# Side-chain replacements in a minibinder against a bacterial nucleotidyltransferase family protein

The binder covers a mixed surface on its target, a bacterial nucleotidyltransferase family protein: a loop presenting methionine, tyrosine and aspartate side chains, the adjoining helix, and nearby strands. The binder has 68 residues and meets this surface mainly through its second and third helices.

Target sequence: MTGSETLRWLVAALEQAAVPYMVVGSFASSVYGRPRTTHDLDVVIDPTAASLDAFLGALDMDRFYVDADVARDALRRRTMFNVIDSTTGWKVDLVIRKQRPFSVEEFRRKQSGTILGVPVQLATAEDVVIAKLEWALAGGSARQLDDVRGILAAHGDRLDLAYVTAWAETLGLADIWGRARAAG

Starting binder sequence: QKTPGERLEILNEAFEKVKAEVKKRKGLTTKELRDIFKDFEKEVRKEGITDQETQYKYYKKLKKVAKQ

The predicted pose of the binder on its target:
């Protein structure tokens, strides 16, 4: 089990550099829904230029690969960059938090959780659902919608469905949200 | 933007430059190797190639050259 080592190192480096972060994507989905294997780790971060540099400087060069200039450009453009753990082969996707209302709200709502035995900051179940619906509509795989259905099956009685529905309407996801609920 | 052939040509040309530099030297530290590889990264970024999986593939190749 090598993914937990990558995650432990990543979280320690982010916290040491004072970079706010939130685990998202398939790892976050498997906390609330059905577990499944993935080798990609998706993390939303909200660094300053200084804290990004501190994070990059903390990376063990014998183990991790990153192009620091790509990372700095990602901050400026509010896009993403990768960190690759050469020991495990895991790719970490570090996504700069978008400034749109949902992304700000999602990030504000992040909460403590545990992934692979590692304490992390984690997107809420509701916000994972919303993000996966958006990805599914944008041409993502059927797997995104299956993940939503897994969360509904495993966690649905604890979801704030009104919150999800309100954001789904705001983001133009009402039809795909209806499909996820109906088939499941 | 670039065709797959044009992209490969850019990558290989940039790689041969850093490979040649690495072959001139013995006992490179990780920092020294990484500093040499920055020239590859800079050159391919100027041509619009920024995907880090591709860059990492070439960095691994360079590490192998350094260990020969």
């Amino acid at each position: 089990m090598t993914g937990s080592e990558t995650l432990r190192w990543l979280v320690a480096a982010l916290e040491q550099a004072a970079v706010p972060y939130m685990v998202v994507g398939s790892f976050a989905s498997s906390v609330y829904g059905r577990p499944r294997t993935t080798h990609d780790l998706d993390v939303v971060i909200d660094p300053t230029a200084a804290s990004l540099d501190a994070f990059l400087g903390a990376l063990d060069m014998d183990r991790f690969y990153v192009d620091a200039d790509v990372a700095r450009d990602a901050l400026r453009r509010r896009t993403m960059f990768n960190v690759i753990d050469s020991t495990t082969g895991w790719k970490v996707d570090l996504v700069i938090r978008k400034q749109r209302p949902f992304s700000v709200e999602e990030f504000r709502r992040k909460q403590s959780g545990t992934i692979l035995g590692v304490p992390v900051q984690l997107a809420t179940a509701e916000d994972v659902v919303i993000a996966k619906l958006e990805w599914a509509l944008a041409g993502g795989s059927a797997r995104q919608l299956d993940d939503v259905r897994g969360i509904l099956a495993a966690h649905g009685d604890r979801l704030d469905l009104a919150y999800v529905t309100a954001w789904a309407e705001t983001l133009g996801l009402a039809d795909i949200w209806g499909r996820a609920r109906a088939a499941g | 933007q670039k065709t797959p052939g044009e992209r490969l040509e850019i990558l290989n040309e940039a790689f041969e430059k850093v490979k040649a530099e690495v072959k001139k030297r013995k006992g490179l530290t990780t920092k020294e190797l990484r500093d040499i590889f920055k020239d590859f990264e800079k050159e391919v970024r100027k041509e619009g190639i920024t995907d880090q999986e591709t860059q990492y593939k070439y960095y691994k190749k360079l590490k192998k050259v350094a260990k020969q």

All structures and binding outcomes described here are computed predictions rather than measurements. Each variant is made from the best design so far and compared with it.

## Phenylalanine in place of Arg45, serine in place of Gln55

Binder Arg45, in helix 2, forms salt bridges with target Asp67 and Asp69. Gln55, in helix 3, hydrogen-bonds to target Tyr65 and Asp67. The variant is predicted to outperform the starting design, and both replacements are kept.

Phe45 lies against target Asp69, Val70 and Asp73, while Ser55 touches target Tyr65 without the former hydrogen bonds. Binder Thr50 gains contact with target Val70, and binder Arg34 loses target Met61. Covering the nonpolar valine may be worth more than the salt bridges, though neither replacement is tested alone.

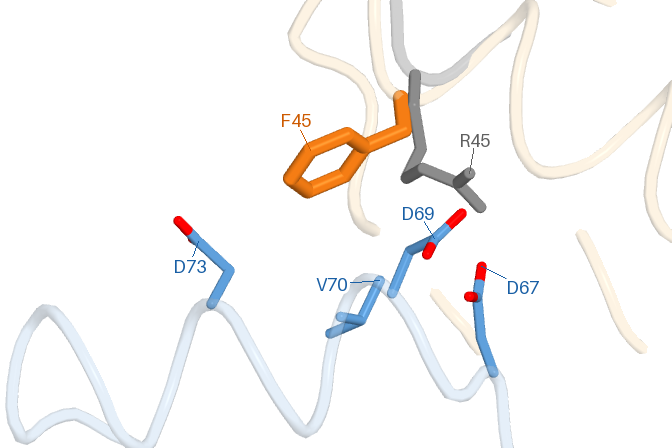
Phenylalanine (orange) in place of Arg45 (gray), with target Asp67, Asp69, Val70 and Asp73 in blue. The close-ups each come from a single predicted structure, whose polar contacts are dashed; only those that persist from model to model count as bonds in the text.

## Alanine in place of Glu13, isoleucine in place of Glu53

Glu13, in binder helix 1, has no steady target contact, whereas Glu53, in helix 3, forms a salt bridge with target Lys91. Following these replacements, the modelled complex is more stable, and both are carried forward.

Ile53 rests against target Ile84 and Lys91. A nonpolar side chain plausibly suits that isoleucine and the lysine's hydrocarbon stem, although Ala13 may also contribute by favoring a helix.

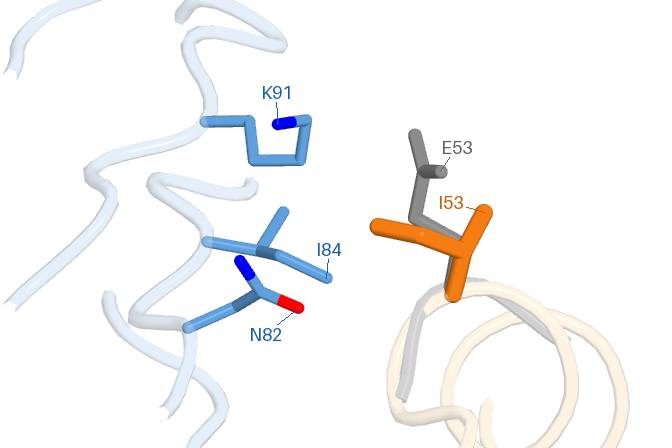
Isoleucine in place of Glu53, with target Asn82, Ile84 and Lys91.

## Glutamate in place of Arg7, histidine in place of Tyr56

Arg7, in binder helix 1, makes no lasting target contact. Tyr56, in helix 3, lies against target Tyr65, Ile84 and Ser86. The change is predicted to be destabilizing for binding and is not kept.

His56 retains those neighbors and hydrogen-bonds to Ser86, but binder Ile53 loses target Ile84. The smaller, more polar ring may cover this patch less well, though the charge reversal at position 7 could also matter.

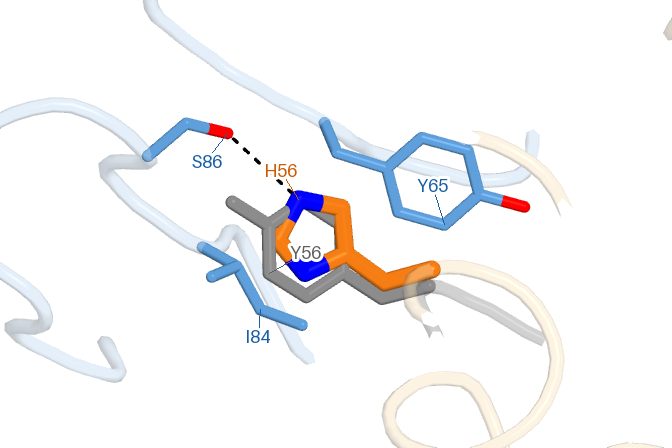
Histidine in place of Tyr56, with target Tyr65, Ile84 and Ser86.

## Lysine in place of Leu8, arginine in place of Lys31, valine in place of Ile53

Binder Leu8, in helix 1, has no steady target contact. Lys31, in helix 2, grazes target Met61, and binder Ile53 touches target Ile84 and Lys91. Taken together, the replacements appear to favor binding in the prediction, and all three are kept.

Arg31 settles against target Met61, while Val53 keeps only target Lys91. Arginine's broad, flat end may cover the methionine better, but the gain cannot be assigned to one replacement.

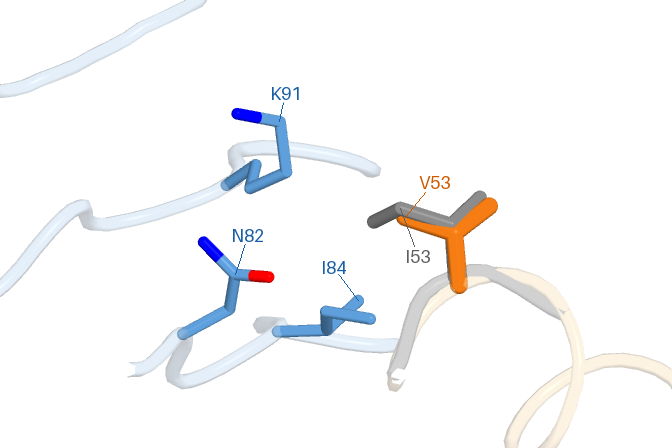
Valine in place of Ile53, with target Asn82, Ile84 and Lys91.

## Glutamate in place of Arg7, histidine in place of Tyr56, alongside Val53

In the updated binder, Arg7 still lacks a steady target partner, and Tyr56 still meets target Tyr65, Ile84 and Ser86. The variant is predicted to underperform the best design so far and is set aside.

His56 again hydrogen-bonds to target Ser86, this time with no contact lost elsewhere. The earlier loss of packing at binder position 53 is therefore unlikely to be the whole explanation.

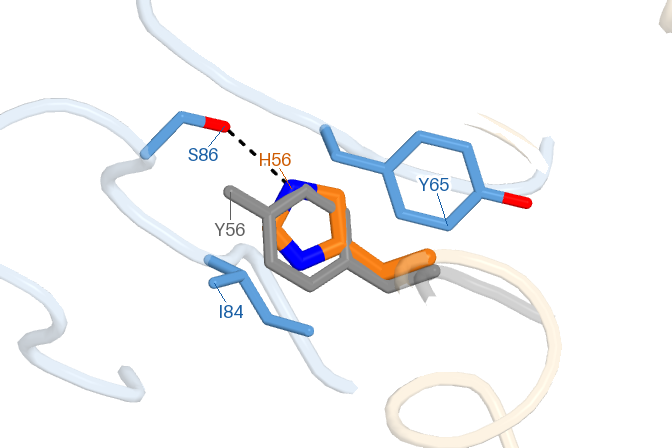
Histidine in place of Tyr56, beside target Tyr65, Ile84 and Ser86.

## Arginine in place of Glu9, alanine in place of Glu43, histidine in place of Tyr56

Binder Glu9 and Glu43, in helices 1 and 2, have no steady target contacts, while Tyr56 covers target Tyr65, Ile84 and Ser86. Following these replacements, the complex is predicted to be far less stable, and none is kept.

The binder cannot be placed reliably, so contacts offer no explanation. The drop exceeds those of the earlier His56 variants, suggesting that removing the glutamates contributes.

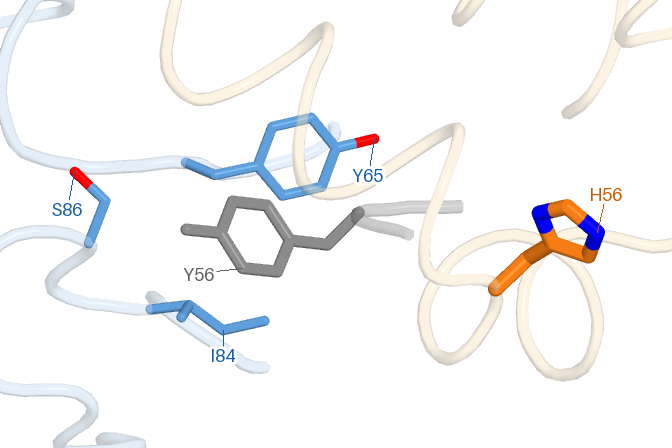
Histidine in place of Tyr56, overlaid on the earlier design's pose, with target Tyr65, Ile84 and Ser86.

## Histidine in place of Lys2, arginine in place of Phe45

Lys2, in a binder loop, has no regular target partner. Binder Phe45 covers target Asp69, Val70 and Asp73. The computed effect is destabilizing for binding, and the variant is dropped.

Arg45 regains its salt bridges with target Asp67 and Asp69, but binder Thr50 loses target Val70. This supports the inference that nonpolar coverage matters more here than charge pairing.

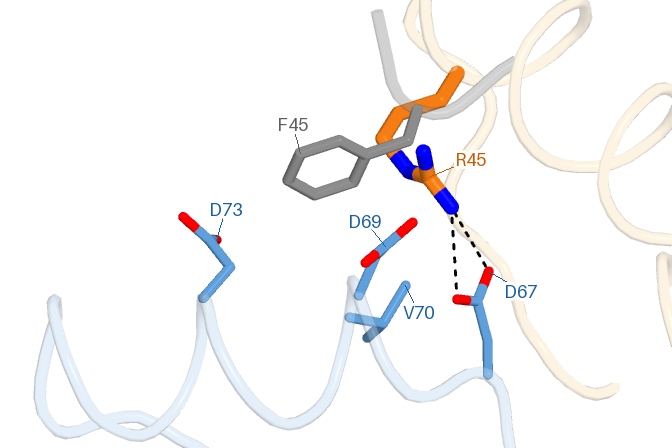
Arginine in place of Phe45, with target Asp67, Asp69, Val70 and Asp73.

## Histidine in place of Arg31, asparagine in place of Lys42

In binder helix 2, Arg31 rests on target Met61 and Lys42 brushes target Asp69. As a pair, the replacements appear to disfavor predicted binding strongly, and neither is kept.

His31 scarcely reaches Met61, Asn42 remains marginal at Asp69, and binder Phe45 loses its contact with that aspartate. Looser packing and less positive charge near an acidic surface may both contribute.

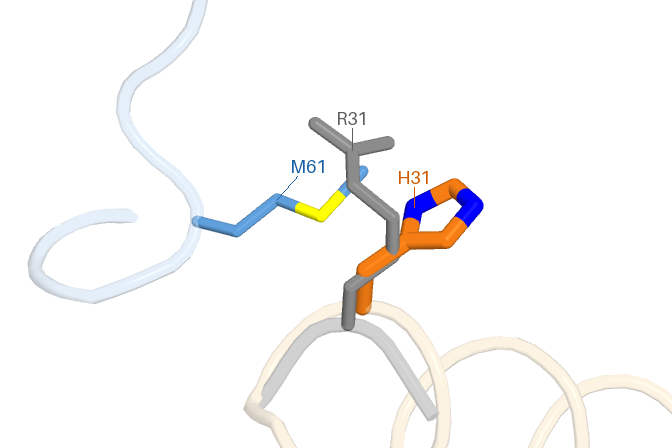
Histidine in place of Arg31, with target Met61.

## Valine in place of Phe37, alanine in place of Tyr59

Binder Phe37, in helix 2, and Tyr59, in helix 3, both press against target Tyr65. The variant is predicted to underperform the best design so far by a wide margin and is discarded.

No dependable binding arrangement emerges. Shrinking both aromatic side chains probably dismantles the cradle around the target tyrosine, though their separate roles are unresolved.

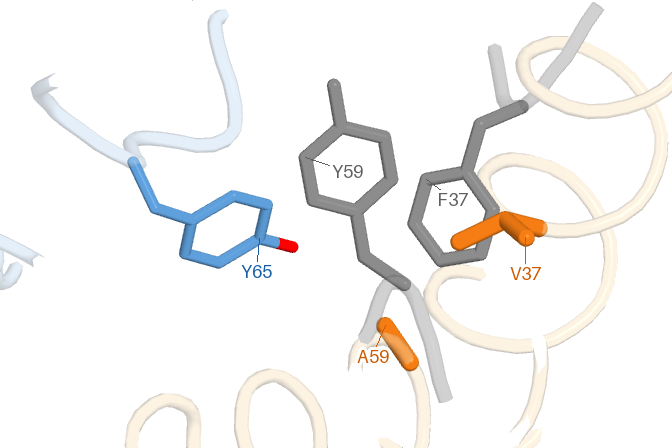
Valine in place of Phe37 and alanine in place of Tyr59, with target Tyr65.

## Leucine in place of Phe45, phenylalanine in place of Tyr59

Binder Phe45 contacts target Asp69, Val70 and Asp73, and binder Tyr59 contacts target Tyr65. Following these replacements, the modelled complex is far less stable, so both existing residues stay.

The binder's position is too uncertain to assign contacts. Although both replacements are conservative, the flat ring at position 45, the hydroxyl at position 59, or both may be important.

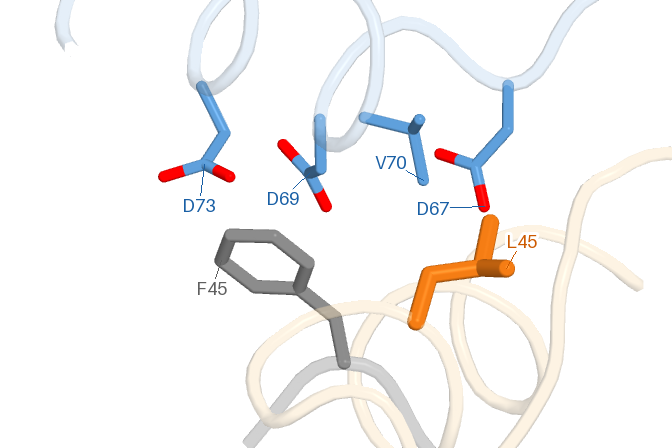
Leucine in place of Phe45, overlaid on the earlier design's pose, with target Asp67, Asp69, Val70 and Asp73.

## Methionine in place of Arg31, tryptophan in place of Phe45

Binder Arg31 lies on target Met61, and binder Phe45 on target Asp69, Val70 and Asp73. The change is predicted to be strongly destabilizing for binding and is not adopted.

Met31 only grazes target Met61, Trp45 only skims target Asp73, and binder Thr50 loses target Val70. Tryptophan may be too bulky to lie as phenylalanine does, but packing deteriorates at both sites.

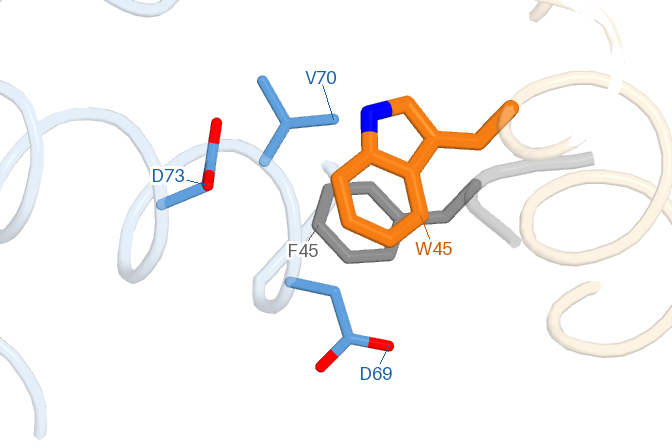
Tryptophan in place of Phe45, with target Asp69, Val70 and Asp73.

## Asparagine in place of Thr50, serine in place of Gln52

Thr50, in a binder loop, touches target Val70. Gln52, in helix 3, fits against target Asp67, Val70 and Asn82 and hydrogen-bonds to the Asn82 backbone. Taken together, the replacements appear to disfavor binding in the model and are not kept.

Asn50 keeps the valine contact and adds a hydrogen bond to target Asp73, but Ser52 makes only glancing contacts. Serine is probably too short to reach the backbone, and the new bond does not seem to compensate.

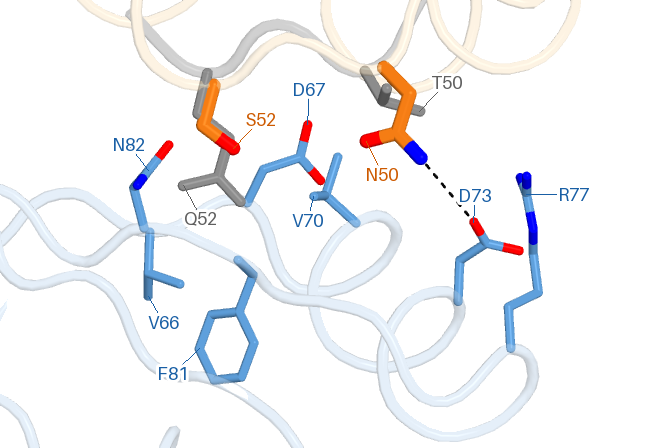
Serine in place of Gln52 and asparagine in place of Thr50, with target residues including Asp67, Val70, Asp73 and Asn82.

## Phenylalanine in place of Arg31, methionine in place of Phe37

Binder Arg31 and Phe37 meet target Met61 and Tyr65, respectively. The variant is predicted to fall far short of the best design so far, which stays unchanged.

Phe31 maintains contact with Met61, whereas Met37 hardly touches Tyr65. Lost packing between aromatic rings is a plausible cause, as is removal of arginine's charge.

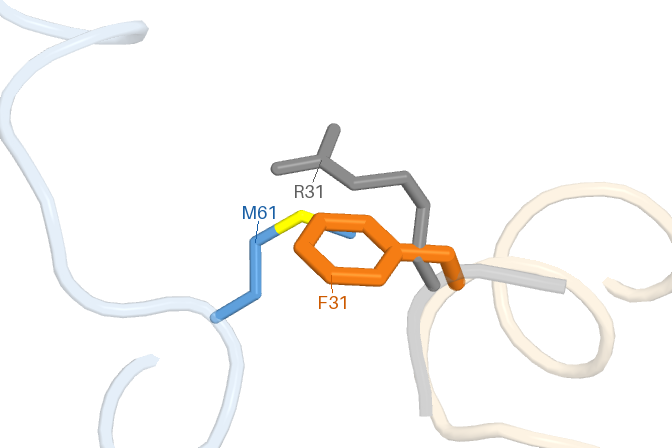
Phenylalanine in place of Arg31, with target Met61.

## Threonine in place of Val44, isoleucine in place of Val53, histidine in place of Tyr56

In the binder, Val44 of helix 2 has no steady target contact, Val53 touches target Lys91, and Tyr56 meets target Tyr65, Ile84 and Ser86. Following these replacements, the complex is expected to be far less stable, and the variant is rejected.

No reliable placement is available to explain this. Ile53 was tolerated earlier, so His56 and the polar Thr44, which might disturb the binder's own packing, are likelier causes.

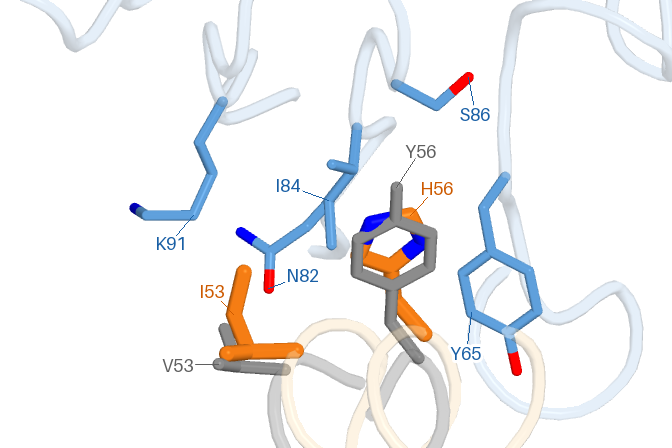
Histidine in place of Tyr56 and isoleucine in place of Val53, overlaid on the earlier design's pose, with target Tyr65, Asn82, Ile84, Ser86 and Lys91.

## Arginine in place of Phe45, alanine in place of Lys64

Binder Phe45 covers target Asp69, Val70 and Asp73, while Lys64, in binder helix 3, has no lasting target contact. The predicted effect is destabilizing for binding, and neither replacement is kept.

Arg45 forms a salt bridge with target Asp67, and binder Thr50 again loses target Val70. A similar result with a different accompanying replacement points to position 45 as the likely cause.

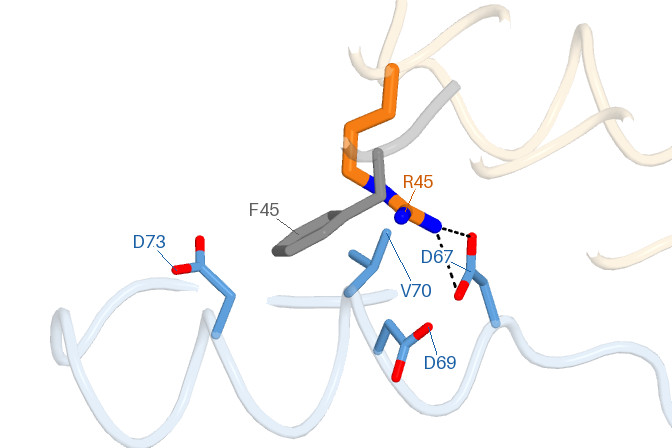
Arginine in place of Phe45, beside target Asp67, Asp69, Val70 and Asp73.

## Valine in place of Phe37, tyrosine in place of Phe45, proline in place of Val53

Binder Phe37, Phe45 and Val53 contact target Tyr65, the helix around Val70, and Lys91, respectively. As a set, the replacements appear to disfavor predicted binding strongly and are discarded.

The model settles on no trustworthy arrangement. Valine removes an aromatic ring, tyrosine adds a hydroxyl near acidic residues, and proline may distort helix 3, so any of them could contribute.

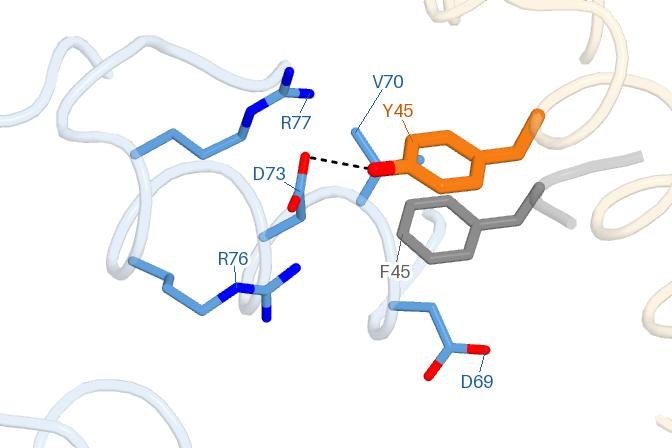
Tyrosine in place of Phe45, with target Asp69, Val70, Asp73, Arg76 and Arg77.

## The resulting design and what the target favors

The best design overall carries Lys8, Ala13, Arg31, Phe45, Val53 and Ser55. It is predicted to bind far better than the starting design, and its interface is modelled with confidence.

Final binder sequence: QKTPGERKEILNAAFEKVKAEVKKRKGLTTRELRDIFKDFEKEVFKEGITDQVTSYKYYKKLKKVAKQ

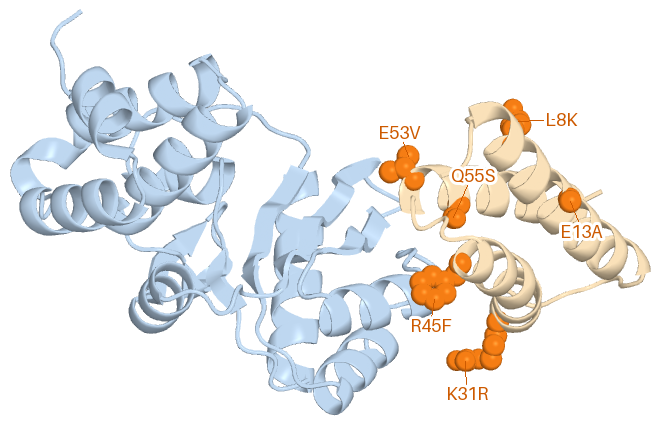
The whole final complex, with the target pale blue, the binder pale orange and the side chains that differ from the start as orange spheres.

The predictions favor an aromatic cradle of binder Phe37, Tyr56 and Tyr59 around target Tyr65, with binder Glu41 hydrogen-bonding to that tyrosine. Long polar side chains reach the target backbone, binder Arg34 at Val66 and Gln52 at Asn82. At one edge, binder Arg31 covers target Met61 while binder Thr30 hydrogen-bonds to target Asp62. Elsewhere, the favored designs trade salt bridges for packing, with binder Phe45 and Thr50 over target Val70 and a branched nonpolar residue at binder position 53 against target Lys91.

The predictions disfavor variants that shrink the aromatic cradle, shorten Gln52, put histidine, methionine or phenylalanine at position 31, or put arginine, leucine, tryptophan or tyrosine at position 45. These preferences are inferred from combined replacements, but together they favor close, well-fitted packing over an added salt bridge or hydrogen bond gained at its expense.